Mutating a minibinder against a clostridial DnaT-like domain protein

An isoleucine ended the target chain, just beyond a short strand that paired backbone to backbone with a 74-residue minibinder. The target was a putative DnaT-like domain-containing protein from Clostridia, possibly a single domain of it. All structures and binding outcomes described here came from computation, and none was measured.

Target sequence: MFKKGINSYLNLDEANELIDGIDTTGKWRELTDGERKQYLILATVHIDSLMLTSRKHSAEQILQFPRGRNSEVPRAVLMAQALEALTLSDTQAMQRISLREQGVTSIKLGNTSESYSDDSNSSSKQNNELKSKVAMSLMRPYMLGSAVMI

Starting binder sequence: SFYLDIKDHKVKYTNPDVPKYKVEKKKDKDGNPRFLITRYDPYLDDDTKFYIYIKDGFLHIEDQDGRILMFPKQ

Computed backbone of the complex, before any changes:
């Protein structure tokens, strides 16, 4: 089931309108409606998995946005879903992202002999990131920051 | 960004868009130290509260819904 407000911030027509305006490859137009819905749902899960500031606007709402005293989903969040969905559907982009993430994991494994376990690899799968860098930049004002032990 | 001293560790917290934080030293129910961070979020016109602490060698950031992001010791 694909439904705005349940598992997507955008309905399919809204998503197509936003993505058609930014998709330089044209590949989104070649997807079936079922495939587009899957990427939109996954992009929504990615956004809702971020460590977000404030709280849900209404405790009863299913999605994480709107938040705080703002009763509207920010346009930045809608665009972030669209961009994330587009990136998820782009096989070449996902290959490049995957290689980059593996490189970060390899560096951490080389730092200590204890980094071999699945626990030492969990940081390469951080829940606090999006695959699209532009979508990530749009979401940053709504996110908690990062920390490191020195 | 700002720094916290937690036990024998120094923690750097970074958020490029937030100018001010309120920092309060707290303890959990077992007496372990943690910091409560309060920030004003101008985009949502609301306060955000979260905890920072160290447990089992991992740095934790925990939001008010109990969601946790963990970072390994360097």
């Amino acid at each position: 089931m694909f439904k705005k407000g349940i598992n997507s911030y955008l309905n399919l027509d809204e998503a197509n309108e936003l993505i058609d305006g930014i998709d330089t490859t044209g590949k989104w137009r070649e997807l079936t409606d079922g495939e587009r819905k899957q990427y939109l749902i996954l992009a929504t899960v990615h956004i809702d998995s971020l460590m977000l500031t404030s709280r849900k606007h209404s405790a009863e709402q299913i999605l994480q946005f709107p938040r705080g005293r703002n009763s509207e989903v920010p346009r930045a969040v809608l665009m972030a879903q669209a961009l994330e969905a587009l990136t998820l559907s782009d096989t070449q982009a996902m290959q490049r992202i995957s290689l980059r993430e593996q490189g970060v994991t390899s560096i951490k494994l080389g730092n200590t002999s204890e980094s071999y376990s699945d626990d030492s690899n969990s940081s390469s799968k951080q829940n606090n990131e999006l695959k699209s860098k532009v979508a990530m930049s749009l979401m940053r004002p709504y996110m908690l920051g990062s920390a490191v032990m020195i | 960004s700002f720094y916290l001293d937690i036990k024998d560790h120094k923690v750097k917290y970074t958020n490029p868009d937030v100018p001010k934080y309120k920092v309060e030293k707290k303890k959990d129910k077992d007496g372990n130290p943690r910091f409560l961070i309060t920030r004003y979020d101008p985009y949502l016109d609301d306060d955000t509260k979260f905890y920072i602490y160290i447990k089992d060698g991992f740095l934790h950031i925990e939001d008010q819904d109990g969601r946790i992001l963990m970072f390994p010791k360097q």

Each candidate carried one mutation of the working design, the best binder so far, which at first was the starting sequence.

The first mutation was Y13F, in the binder's second strand. The tyrosine lay against target G145 and S146 and hydrogen-bonded to the G145 backbone. Predicted binding was about the same. Phenylalanine lost the hydrogen bond but packed against target G145 and A147, suggesting that the hydroxyl was dispensable. The mutation was not kept.

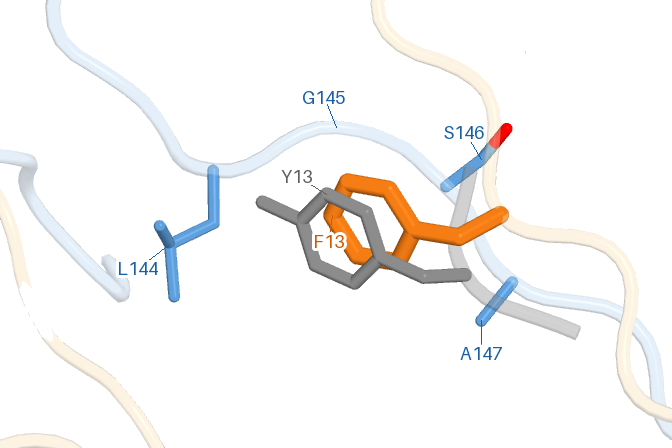
Binder Y13F beside target L144 through A147, with the old side chain gray, the new one orange and target residues blue. The close-ups each come from a single predicted structure, whose polar contacts are dashed; some don't hold up in repeat predictions, and the text doesn't count them.

K73I replaced a lysine in the binder's terminal loop that rested on target M149. Computed binding held steady. Isoleucine met the same methionine, so either side chain apparently offered enough hydrocarbon for this contact.

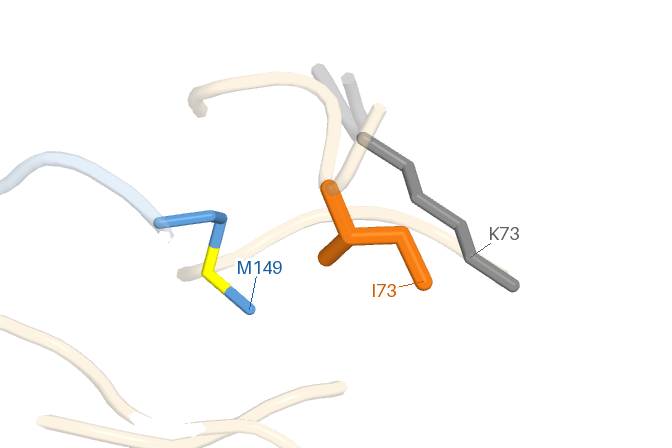
Binder K73I beside target M149.

The neighboring binder residue, Q74, touched target V148 and was mutated in Q74F. Predicted binding hardly moved. The ring found no lasting contact with the target, which implied that the glutamine's packing had contributed little.

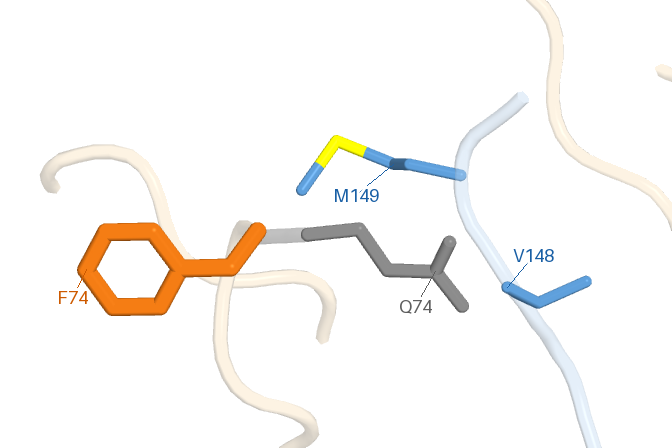
Binder Q74F with target V148 and M149.

F71Y added a hydroxyl to a ring in the binder's seventh strand that only grazed target A147. This left computed binding about where it was. Tyrosine brushed target S146, A147 and M149, probably too lightly to matter.

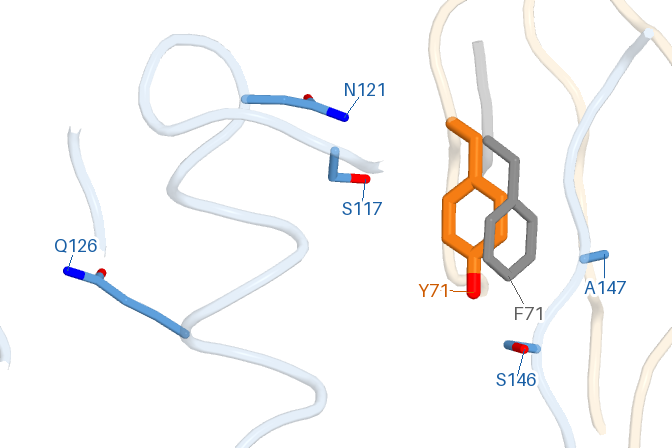
Binder F71Y with target S117, N121, Q126, S146 and A147.

In the binder's first strand, Y3E put an acidic side chain in place of a ring that leaned on target I150. Predicted binding was essentially unchanged. Glutamate scarcely reached the isoleucine, so that contact appeared expendable.

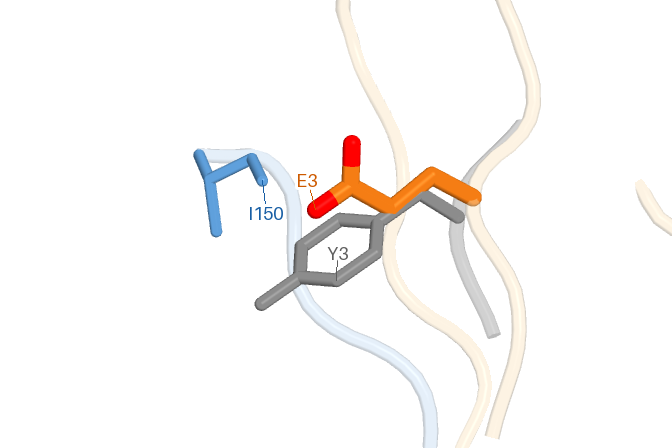
Binder Y3E near target I150.

Y13L returned to the binder tyrosine that covered target G145 and S146 and bonded to the G145 backbone. Computed binding went down, and the candidate was discarded. Leucine packed only against target A147, and several contacts shifted elsewhere. Since phenylalanine had been tolerated, the likely problem was the loss of a flat ring, which can lie closely over the exposed backbone of a glycine.

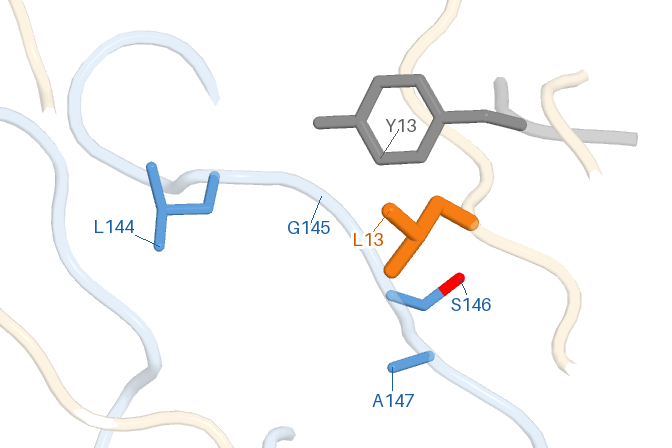
Binder Y13L with target L144 through A147.

T14Y enlarged the next binder residue, whose backbone was hydrogen-bonded to that of target S146. There was no appreciable change in predicted binding. Tyrosine kept the bond and added no packing, as might be expected where the main chain makes the contact.

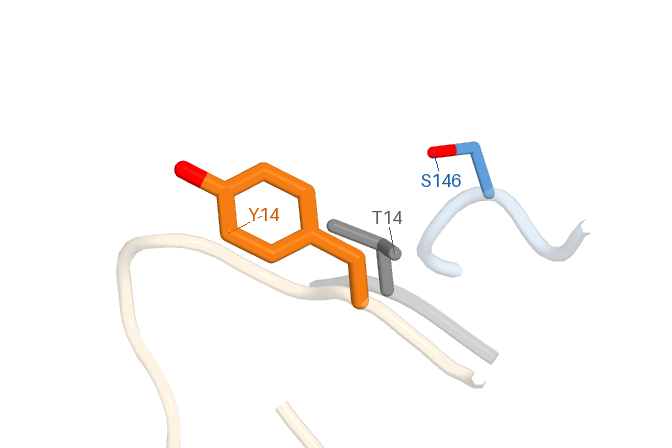
Binder T14Y opposite target S146.

R67K altered an arginine in the binder's seventh strand that touched target S49 and hydrogen-bonded to the backbones of target D48, S49 and L50. Computed binding stayed level. Lysine retained the bonds to S49 and L50 and lay against target M51. Either positive side chain seemed able to serve these backbone oxygens.

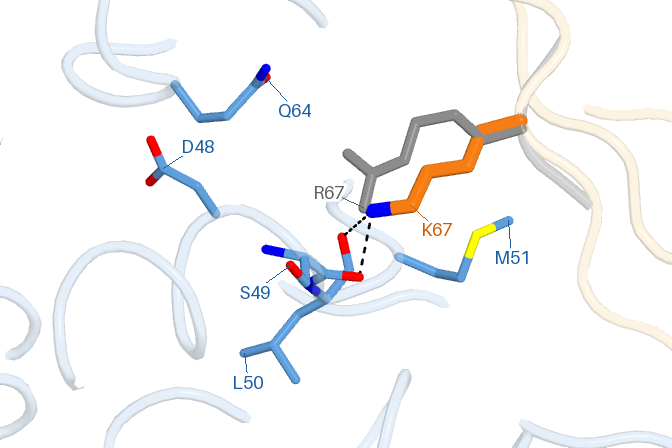
Binder R67K with target D48 through M51 and target Q64.

K10L changed a second-strand binder residue that paired through its backbone with target I150. Predicted binding was neither stronger nor weaker. Leucine preserved the pairing and also packed against I150, another sign that side-chain contact with this terminal residue was worth little. The starting sequence remained the working design.

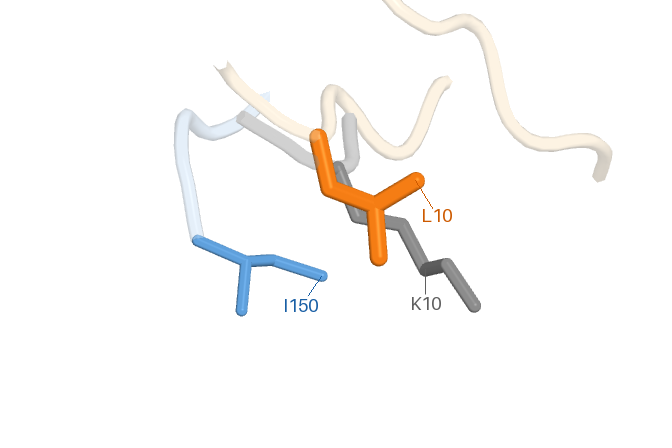
Binder K10L beside target I150.

L69F exchanged a leucine in the binder's seventh strand that touched target M51 and N128. Computed binding went up, and this candidate became the working design. Phenylalanine packed against target L50 and M51, while binder I61 also reached M51 and binder Q64 met target R55. Binder L44 and D46 gave up some contacts. The broader ring probably fitted the hydrophobic part of this target loop better, although the surrounding adjustments may have contributed.

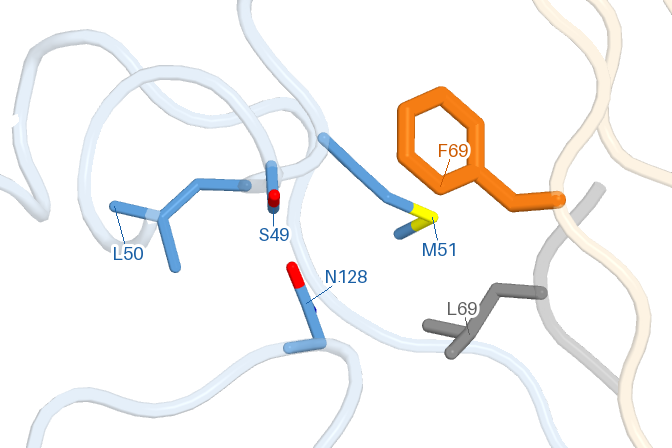
Binder L69F with target S49, L50, M51 and N128.

F69Q then substituted an amide for the binder ring lying on target L50 and M51. Predicted binding was weaker. Glutamine touched target M51 and N128 and hydrogen-bonded to the latter, but it lost L50, and binder Q64 and D65 came away from target R55. The polar bond apparently could not repay the lost packing, and F69 was retained.

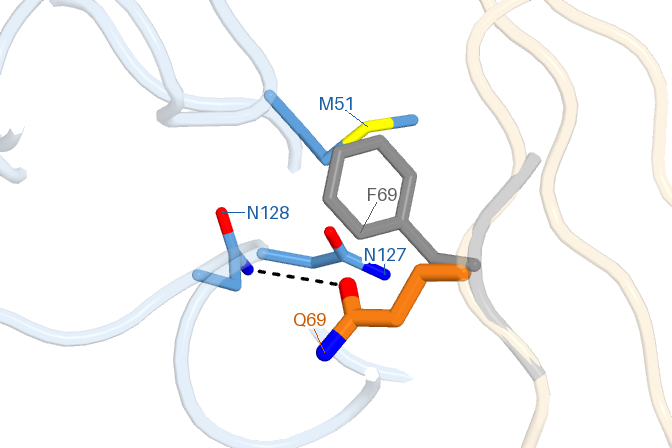
Binder F69Q with target M51, N127 and N128, the old binder superimposed on the new pose.

K12A trimmed a lysine in the binder's second strand whose backbone bonded to that of target V148. Computed binding was much as before. Alanine made the same bond, suggesting that neither the length nor the charge of lysine was needed.

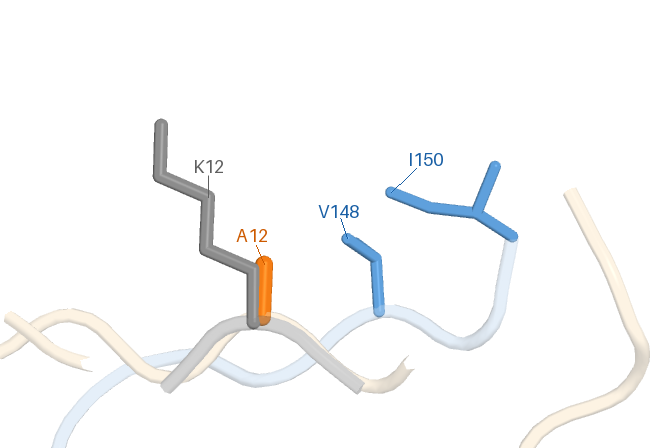
Binder K12A with target V148 and I150.

In the binder's sixth strand, L59V shortened a side chain that spanned target A147, V148 and M149. The candidate roughly matched the working design in predicted binding. Valine reached only M149, but binder F71 gained contact with target S146 and A147, perhaps compensating. Neither this mutation nor K12A was carried forward.

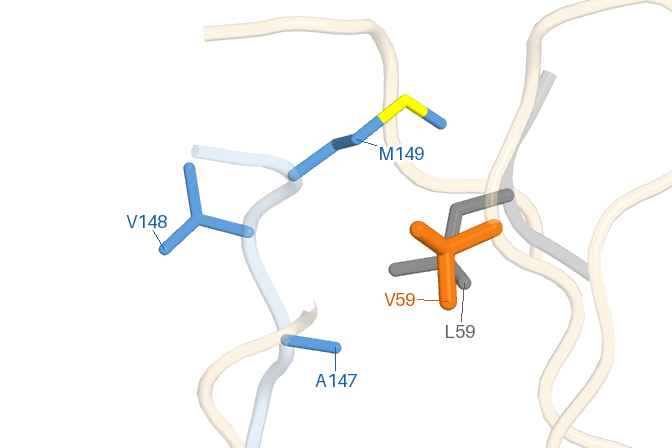
Binder L59V with target A147, V148 and M149.

K12P revisited the binder lysine paired with the backbone of target V148. Computed binding fell sharply, and the mutation was rejected. Proline made no stable contact with the target. It lacks a backbone amide hydrogen and fits poorly within a paired strand. Because alanine had been tolerated, disrupted pairing was a likelier cause than removal of the lysine side chain.

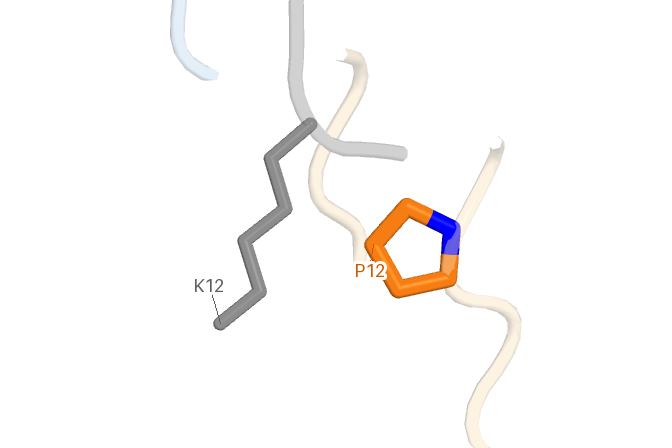
Binder K12P, the old binder superimposed on the new pose, with no target residue near enough to draw.

N15H changed a binder loop residue that touched target G145 and hydrogen-bonded to the backbone of target L144. Predicted binding remained similar, so asparagine stayed. Histidine bonded to the target M143 backbone instead and packed against L144 and G145. Elsewhere, binder P16 met target R140, while binder D46 lost its salt bridge to target R55. The gains and losses may have cancelled.

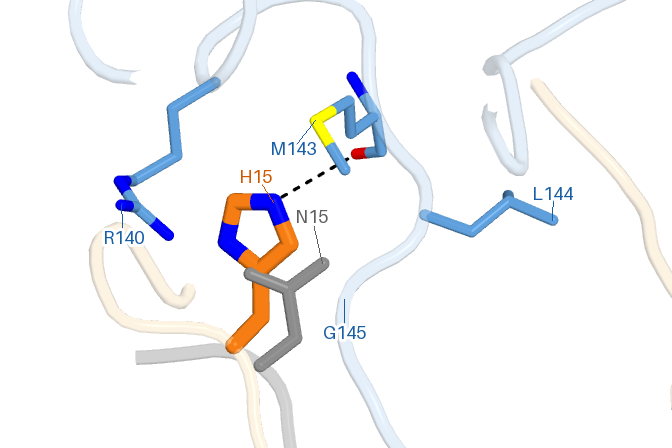
Binder N15H with target R140, M143, L144 and G145.

F69I placed a branched aliphatic side chain where the binder's ring met target L50 and M51. The result was weaker predicted binding, and F69 again stayed. Isoleucine touched target M51 and N128, as leucine and glutamine had, and binder I61 lost its contact with M51. Hydrophobicity alone seemed insufficient, since only phenylalanine among these residues reached L50.

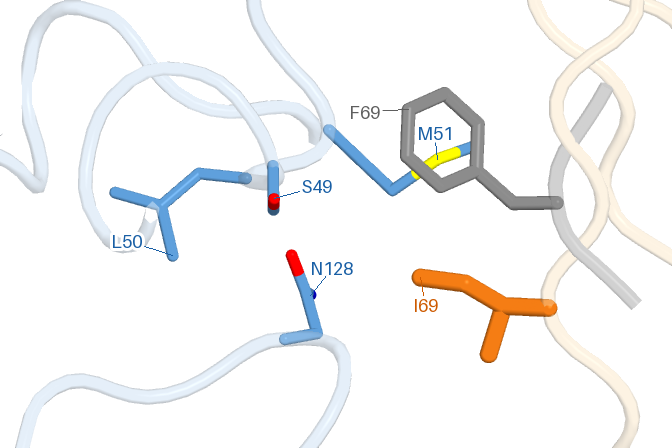
Binder F69I with target S49, L50, M51 and N128.

F71K introduced a charge at a seventh-strand binder position whose ring, in the working design, rested on target M51. Computed binding dropped, and the candidate was set aside. Lysine hydrogen-bonded to the target A147 backbone but left M51, and binder K73 and Q74 lost contacts with the end of the target chain. Together with the earlier tolerance of tyrosine, this suggested that a ring suited the position better than a flexible, charged chain.

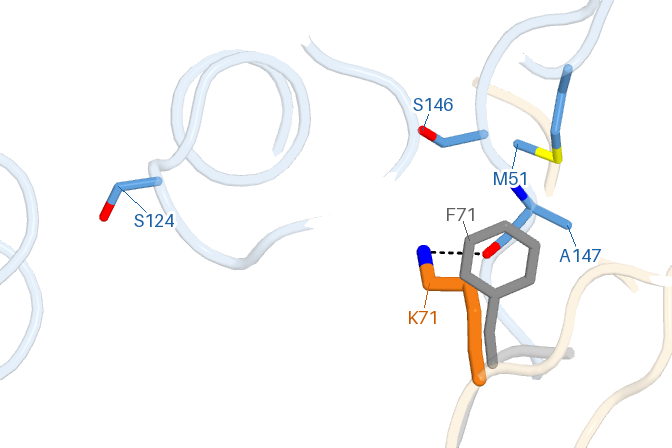
Binder F71K with target M51, S124, S146 and A147.

Y13F was tried again, now alongside F69. In this design the binder tyrosine touched target L144 and S146 and hydrogen-bonded to the L144 backbone. Predicted binding was stronger, and the mutation was kept. Phenylalanine lay along target L144, G145, S146 and A147, perhaps settling more fully with no hydroxyl to accommodate. The same mutation had been neutral in the starting sequence, so its benefit appeared to depend on the interface formed with F69, although the contacts did not establish why.

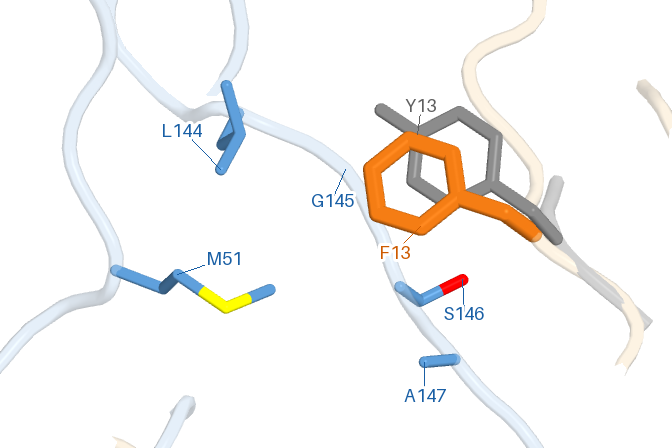
Binder Y13F with target M51 and L144 through A147.

The best design overall combined L69F and Y13F. Its predicted binding was far stronger than that of the starting sequence, and its interface was modelled with confidence.

Final binder sequence: SFYLDIKDHKVKFTNPDVPKYKVEKKKDKDGNPRFLITRYDPYLDDDTKFYIYIKDGFLHIEDQDGRIFMFPKQ

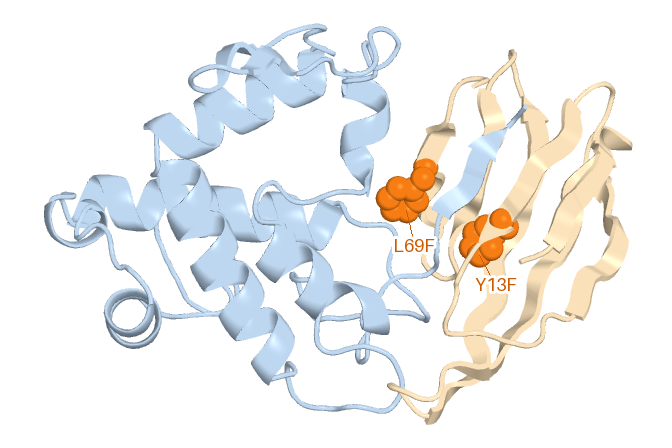
The whole final complex, with the target pale blue, the binder pale orange and the side chains changed by Y13F and L69F as orange spheres.

The predictions favored a binder that paired with the target's terminal strand and placed aromatic rings on the nearby surfaces. Binder positions 10, 12 and 14 supplied backbone bonds to target I150, V148 and S146, and each tolerated a quite different side chain. Phenylalanine did best at binder position 69, against target L50 and M51, and with that ring present it was also preferred at position 13, over target L144 through A147. Binder position 71 suited a ring, position 67 accepted arginine or lysine, and position 59 accepted leucine or valine beside target M149. Binder R39, D41, D46 and D65 made polar contacts with target T53, R67 and R69, but their importance went untested.

The predictions disfavored proline at binder position 12 most strongly, followed by leucine at 13, smaller aliphatic or polar residues at 69, and lysine at 71. Mutations at binder positions 3, 73 and 74 made little difference to computed binding.